Biochemist: What is the target?

Structural biologist: TilS, the tRNA lysidine(34) synthetase from Staphylococcus, possibly just one domain of it. The site spans strand residues such as Q35, D37 and L115, loop residues H39 to D41, and helical K111 and E112.

Biochemist: The target sequence is: AYDKLIIMAKSEMDQYILNCICIRKPGTYEFNDYQIDIHPDLPQHLYPLTVRVRQNGDVFKLNGQKGHKKVSRLFIDKKVTLAERQRIPLIINQENAVLAIGDLYVKENFKEFILISNNGDEL

The starting binder is a nanobody: QVQLQESGGGLVQPGGSLRLSCAASGSNFSDAALGWYRQPPGKQREWVATINSRGKIKYADSVKGRFAISRDNAKNTVYLQMNDLKPEDTAVYYCNAFVDSSTSWGQGTQVTVSS

Co-folded model of the target and the binder:
């Protein structure tokens, strides 16, 4: 029993490192117990989008001001557990810019197109 | 295709309230993400609010605290309660529904806020 759990945990960690999905069209997607809704009005030239977990050095642009913030700092500020940090989806554009971080952040011009919700949350 | 029909628009004084309804016909309403948009006179359509299939809600900053979106899956209806209305809320309001790649728009209902 414990051997099976250990193997699954390692496999899940490896999958998180390699786990990404490519969004090429609007719709509803699942990632690590999150639901991602991409509205059909998202301009076509912005596809494809990449969904992945955080990588070291990821930054995002602060809404309404100049400057960037590390995703790790956002997780600290929002008291995100280490386990949750390995599951939260980031949505990345073709230029490697962060458009969304789970249900914690959506870039200003994308708020109407991208909605991310945690399937485990009370509704 | 899913058809959407808005209702509840009208003329109201500043500070007043209106409740918009959008009735859907067709399957998959409970799976849909639902939204309200508006088009002010002479301007582009702008997003107002979204409620997804799991009930997660987002609002545009200009309406947060004044508007409330809700859904009733048993009645295939999405609502927009609009409180403390201002002249800048004057617009044609459209509801929107999408499931996967398929989307539907209503014909719109006019809301006019005038002193």
């Amino acid at each position: 029993a414990y051997d099976k759990l250990i193997i699954m945990a390692k496999s899940e960690m490896d999958q998180y490192i390699l786990n990404c999905i490519c969004i090429r069209k609007p719709g509803t997607y699942e990632f690590n117990d999150y639901q991602i809704d991409i509205h059909p009005d998202l301009p076509q030239h912005l596809y494809p989008l990449t969904v992945r977990v955080r990588q070291n050095g990821d930054v995002f642009k602060l809404n309404g001001q100049k400057g960037h913030k590390k995703v790790s700092r956002l997780f600290i500020d929002k008291k995100v557990t280490l386990a949750e940090r390995q599951r939260i989806p980031l949505i990345i554009n073709q230029e490697n810019a962060v458009l969304a971080i789970g249900d914690l952040y959506v870039k200003e011009n994308f708020k109407e197109f991208i909605l991310i919700s945690n399937n485990g949350d009370e509704l | 295709q899913v058809q959407l029909q808005e209702s509840g628009g009208g003329l109201v004084q500043p500070g007043g309230s209106l409740r918009l309804s959008c009735a859907a016909s067709g399957s998959n309403f409970s799976d849909a993400a639902l939204g309200w948009y508006r088009q002010p006179p002479g301007k582009q359509r702008e997003w107002v609010a979204t409620i997804n299939s799991r009930g997660k809600i987002k609002y545009a900053d200009s309406v947060k605290g004044r508007f409330a979106i809700s859904r009733d899956n048993a009645k295939n209806t999405v609502y927009l309660q609009m409180n403390d209305l201002k002249p800048e809320d004057t617009a044609v309001y459209y509801c929107n529904a999408f499931v996967d790649s398929s989307t539907s728009w209503g014909q719109g209902t006019q809301v006019t806020v005038s002193s």

Structural biologist: Numbering is sequential along each chain, with no antibody scheme. All structures and binding changes here are computed, and none has been checked by measurement. Each variant is compared with the parent sequence, the best design so far.

Biochemist: How does T to P at position 50 change affinity for the target?

Structural biologist: It probably lowers it sharply. The binder's T50, in CDR2, only grazes the target's L115, and the variant has no reliable docked position. Proline removes a backbone NH and may distort the local fold.

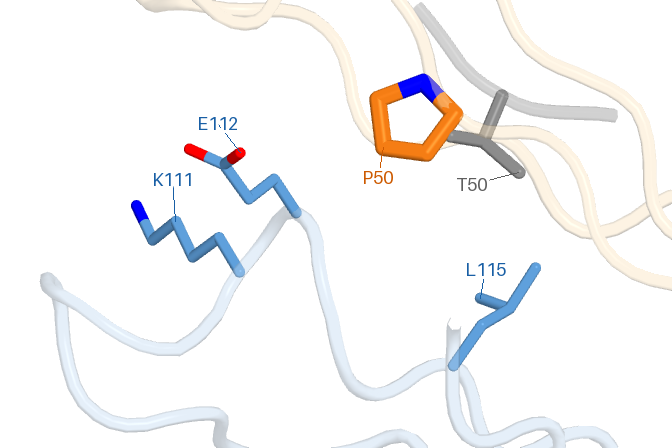
T to P at position 50 on the parent's pose, near target K111, E112 and L115, with the old side chain gray, the new orange and target residues blue. These views use one predicted model apiece and draw its polar contacts as dashes; the text counts only contacts that most of the models share.

Biochemist: Is binding diminished with R to H at position 54?

Structural biologist: Yes, predicted binding is greatly diminished. This CDR2 arginine lies against the target's Q35 and N119, hydrogen bonding to the latter. Histidine gives no trustworthy complex, perhaps because it lacks that reach.

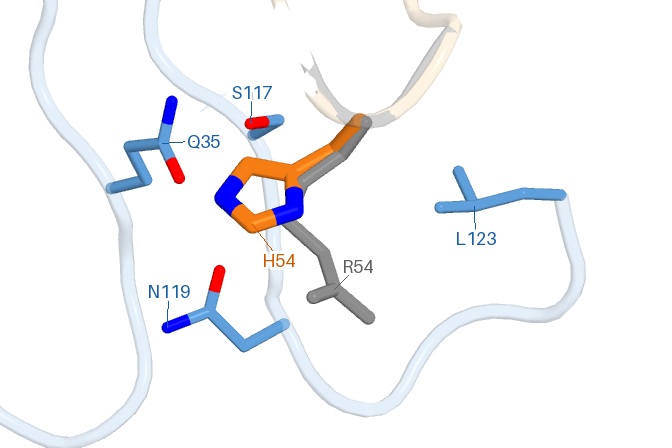
R to H at position 54 on the parent's pose, near target Q35, S117 and N119.

Biochemist: How would binding shift with T to S at position 50, S to A at 53, K to D at 56 and T to I at 103?

Structural biologist: It would likely weaken greatly, with placement uncertain. Alanine cannot keep S53's hydrogen bond to target Q35, and aspartate shortens and reverses the charge of a side chain resting on target L115 and S117. No single mutation can be blamed.

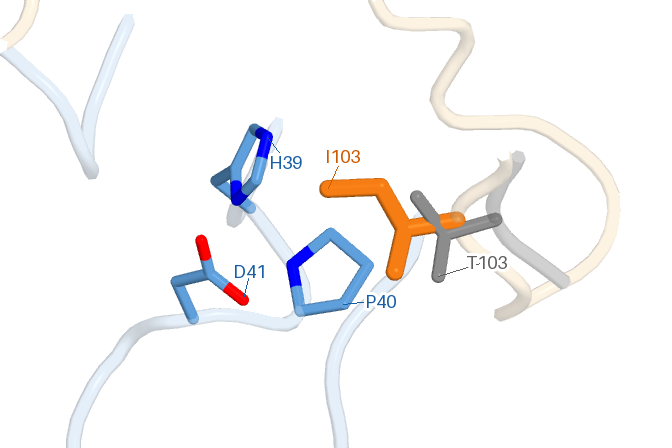
T to I at position 103 on the parent's pose, near target H39, P40 and D41.

Biochemist: Will the target be bound less tightly after R to K at position 54, F to H at 98, D to Y at 100 and S to I at 101?

Structural biologist: Yes, much less tightly, by prediction. In the parent's CDR3, F98 covers target I38, H39 and P40, while D100 and S101 hydrogen bond to the backbone of target G27 and P26. The variant docks unconvincingly, possibly because so much of that loop changes.

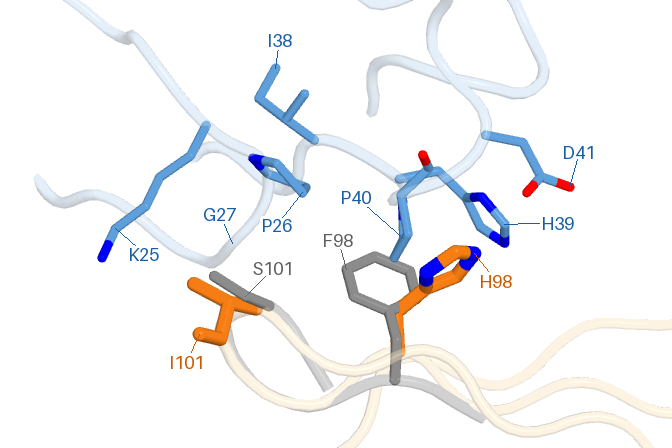
F to H at position 98 and S to I at 101 on the parent's pose, near target K25 to G27 and I38 to D41.

Biochemist: What does N to H at position 52 do to affinity?

Structural biologist: It probably lowers it steeply. The binder's N52 hydrogen bonds to target D37 and S117 while touching L115. No dependable arrangement emerges with histidine, whose ring may be unable to match the amide's geometry.

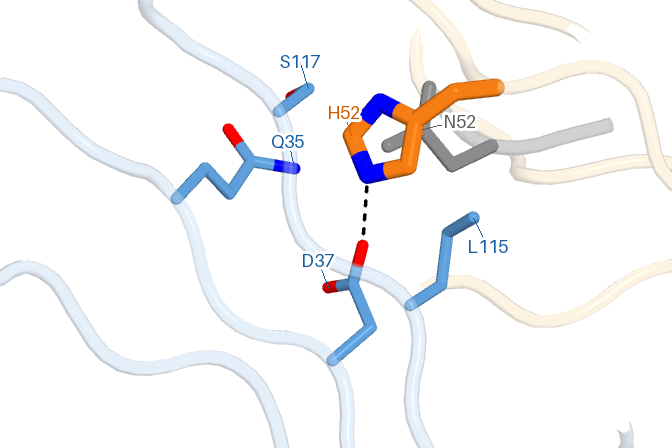
N to H at position 52, near target D37, L115 and S117.

Biochemist: Is binding diminished with N to Y at position 52, S to F at 53, D to E at 100 and S to R at 101?

Structural biologist: Yes, severely in the prediction, and the docking is unresolved. Bulky rings replace the small CDR2 residues that bond to target Q35, D37 and S117. Crowding is plausible, though the CDR3 mutations may contribute.

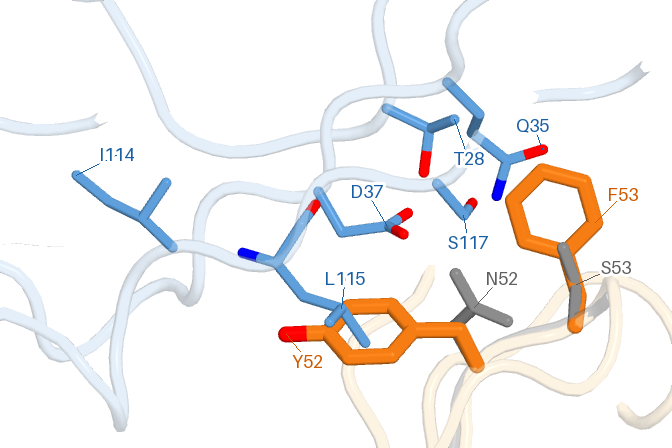
N to Y at position 52 and S to F at 53 on the parent's pose, near target Q35, D37 and S117.

Biochemist: How would binding shift with K to L at position 58, F to T at 98, S to R at 101 and T to V at 103?

Structural biologist: It would likely weaken, with no secure placement. The parent's K58 leans on target L115, and F98 and T103 on target P40. Losing the aromatic ring could matter, but this variant doesn't isolate it.

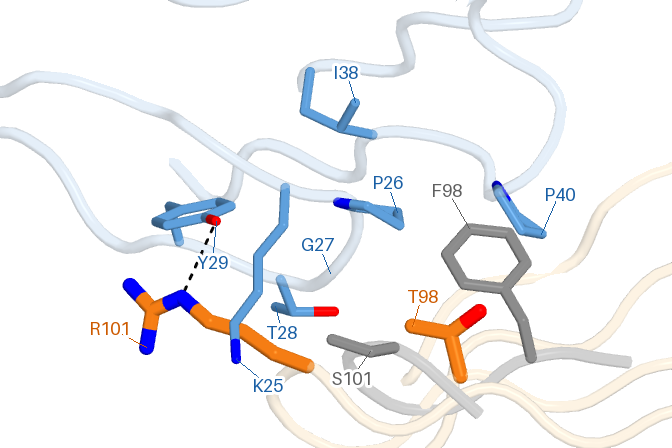
F to T at position 98 and S to R at 101, near target P26, G27, I38 and P40.

Biochemist: Will the target be bound less tightly after F to Q at position 98?

Structural biologist: Yes, far less tightly, the prediction suggests, and it cannot settle on a complex. Flexible, polar glutamine is presumably a poor substitute for a flat ring against target I38, H39 and P40.

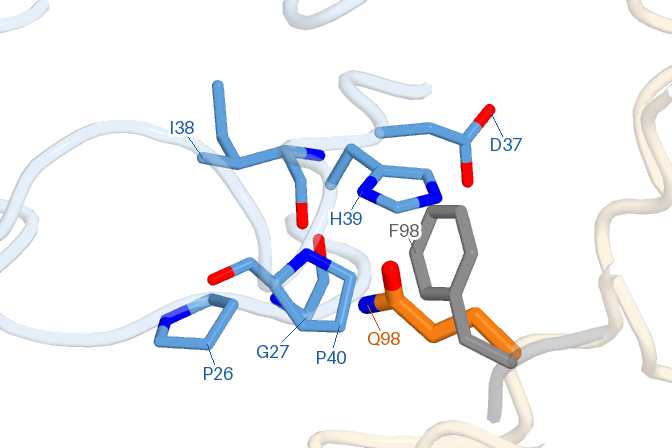
F to Q at position 98 on the parent's pose, near target I38, H39 and P40.

Biochemist: How does S to T at position 53 change affinity?

Structural biologist: It probably lowers it considerably. Threonine retains the hydroxyl that the binder's serine offers target Q35, yet its docking is unreliable. The extra methyl may crowd the loop, but the contacts don't establish that.

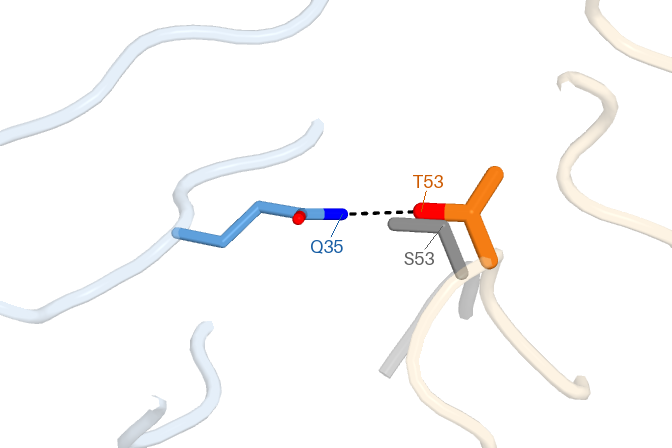
S to T at position 53, near target Q35.

Biochemist: Is binding diminished with F to W at position 98?

Structural biologist: No, predicted binding is greatly enhanced. Tryptophan stays against target H39 and P40, although the I38 contact drops away, as does the salt bridge from binder R45 to target D41. The broader ring may cover the histidine and proline better, though the contacts alone don't explain the gain. This becomes the parent sequence.

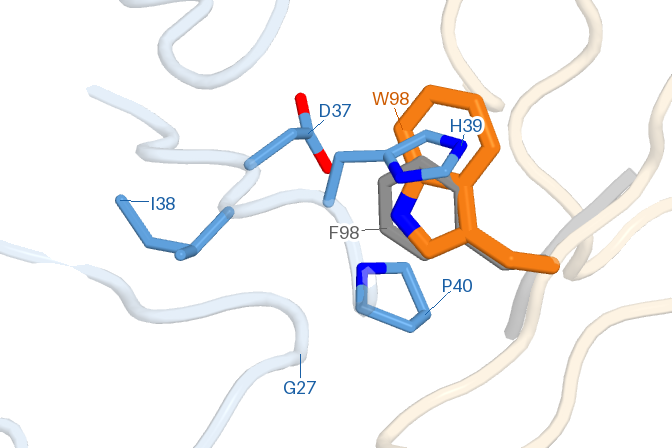
F to W at position 98, near target I38, H39 and P40.

Biochemist: How would binding shift with T to D at position 50?

Structural biologist: It would likely weaken greatly. Threonine's light touch on target L115 gives way to an uncertain complex. A charge beside leucine may be costly, and as proline also fares badly, threonine's shape may matter.

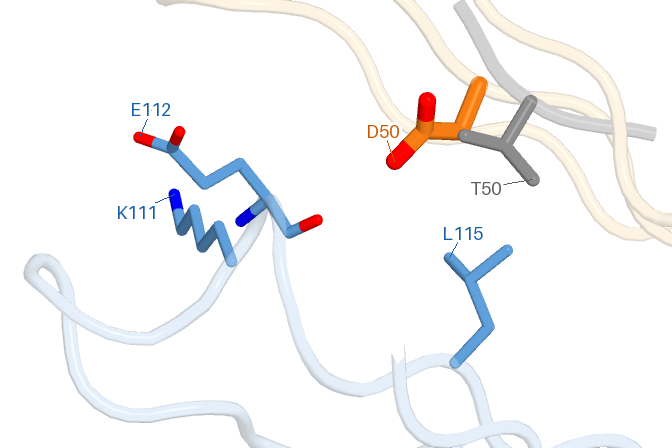
T to D at position 50, near target K111, E112 and L115.

Biochemist: Will the target be bound less tightly after S to D at position 53, N to D at 96, S to G at 101 and S to D at 102?

Structural biologist: Yes, less tightly, as modelled. Positions 53 and 96 keep their hydrogen bonds to target Q35 and H39, and 101 and 102 make only glancing contact. The binder's new D53 sits near the target's D37, so repulsion is one candidate cause.

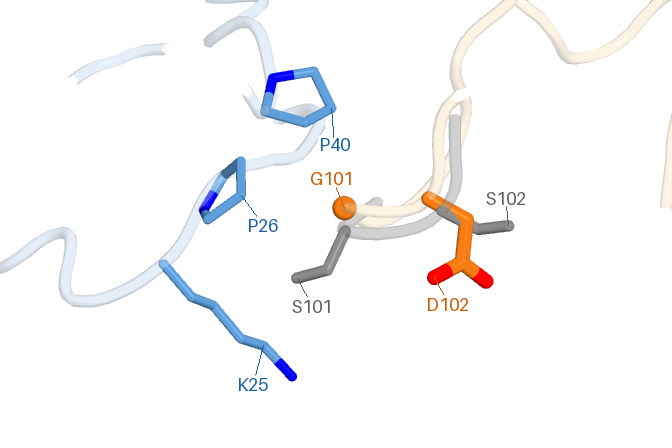
S to G at position 101 and S to D at 102, near target K25, P26 and P40.

Biochemist: What does R to Y at position 54 do to affinity?

Structural biologist: It probably lowers it sharply. In this parent, R54 forms a salt bridge with target E30, hydrogen bonds to Q35 and touches N119. Tyrosine merely rests on Q35. The binder's N52 and S53 also lose their bonds to S117 and Q35, suggesting the ring unsettles its neighbours.

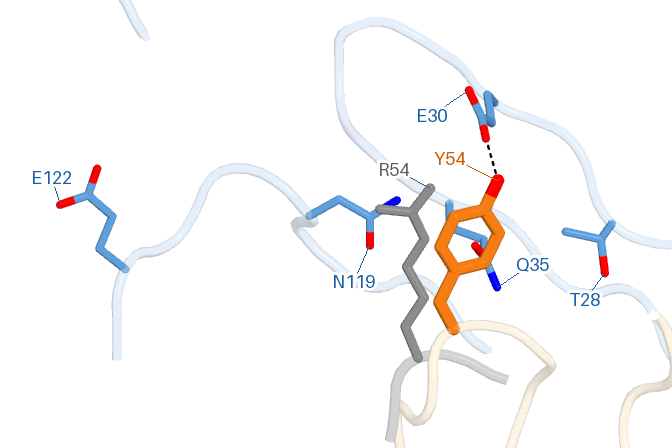
R to Y at position 54, near target E30, Q35 and N119.

Biochemist: Is binding diminished with R to S at position 54?

Structural biologist: Yes, it is predicted to fall, though less than with tyrosine. Serine keeps a hydrogen bond to target Q35 but loses E30 and N119. Arginine's length and charge both appear useful.

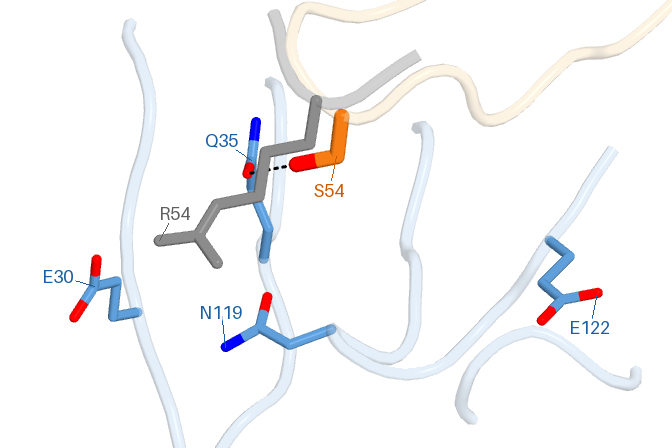
R to S at position 54, near target E30, Q35 and N119.

Biochemist: How would binding shift with D to G at position 100?

Structural biologist: It would probably not shift. The aspartate now only skims target P26, G27, T28 and P40, and glycine skims all but T28. The side chain seems dispensable, and the parent sequence stays.

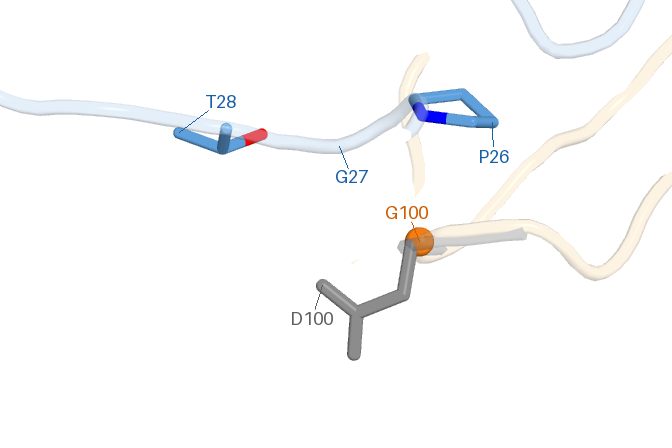
D to G at position 100, near target P26, G27 and T28.

Biochemist: Will the target be bound less tightly after I to T at position 57?

Structural biologist: No, the prediction is tighter binding. This CDR2 isoleucine has no stable target contact, and threonine just brushes L115, which hardly explains the gain. The mutation is carried forward.

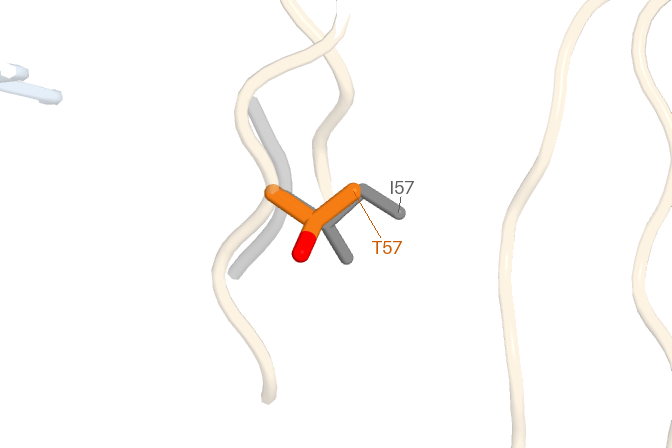
I to T at position 57, with no target residue close enough to draw.

Biochemist: How do A to V at position 33, K to N at 58, D to G at 100 and T to N at 103 change affinity?

Structural biologist: They probably raise it. V33 in CDR1 gains contact with target D37, and N103 adds a hydrogen bond to D41 while staying against P40. N58 eases away from K111 and L115, and G100 remains peripheral. Binder T50 and K56 settle onto L115 and W98 onto G27, though R54 loses its bond to Q35. Credit can't be divided, and all four join the parent sequence.

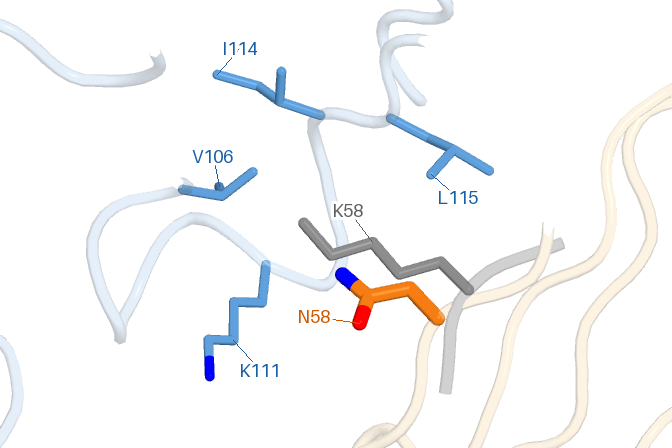
K to N at position 58, near target K111 and L115.

Biochemist: Is binding diminished with K to W at position 56?

Structural biologist: No, predicted binding is about the same. Tryptophan keeps target S117 and reaches D103, N118 and D121, but both it and the binder's T50 lose L115. Gains and losses may cancel, so lysine stays.

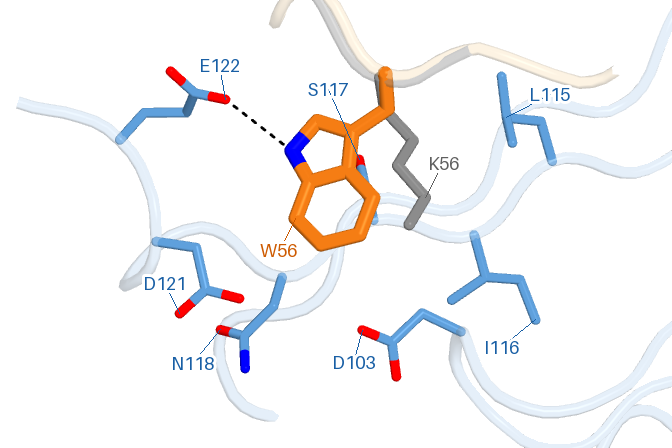
K to W at position 56, near target D103, L115, S117, N118 and D121.

Biochemist: Which design is best overall?

Structural biologist: The one carrying V33, T57, N58, W98, G100 and N103, with a confidently modelled interface and far better predicted binding than the start: QVQLQESGGGLVQPGGSLRLSCAASGSNFSDAVLGWYRQPPGKQREWVATINSRGKTNYADSVKGRFAISRDNAKNTVYLQMNDLKPEDTAVYYCNAWVGSSNSWGQGTQVTVSS

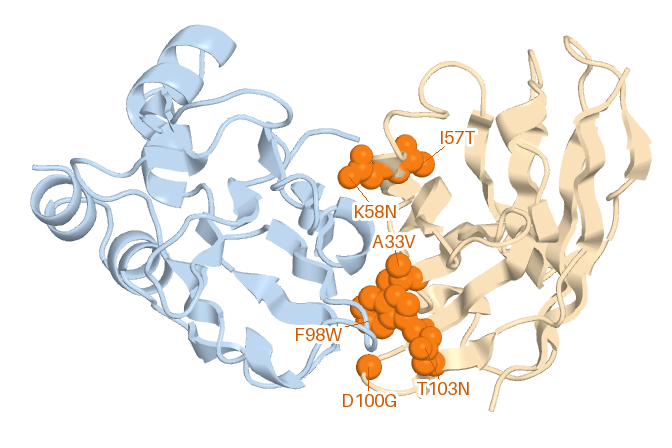
The final complex, target pale blue and binder pale orange, with side chains that differ from the start as orange spheres.

Biochemist: What does this target want from a binder?

Structural biologist: The predictions favor a broad aromatic at 98, tryptophan among those tried, over target H39 and P40. In CDR2 they favor T50 against L115, N52 bonding to D37 and S117, small S53 bonding to Q35, and long, positive R54 reaching toward N119. Binder Y37 and N96 bond to H39, while W47 and D61 meet the helix at K111, though none is tested alone.

Threonine is preferred at 57, and V33, N58 and N103 are supported only as a group. Position 100 tolerates glycine, and 56 tryptophan. The predictions argue against proline or aspartate at 50, rings at 52 or 54, even an added methyl at 53, glutamine at 98, and possibly acid near the target's D37.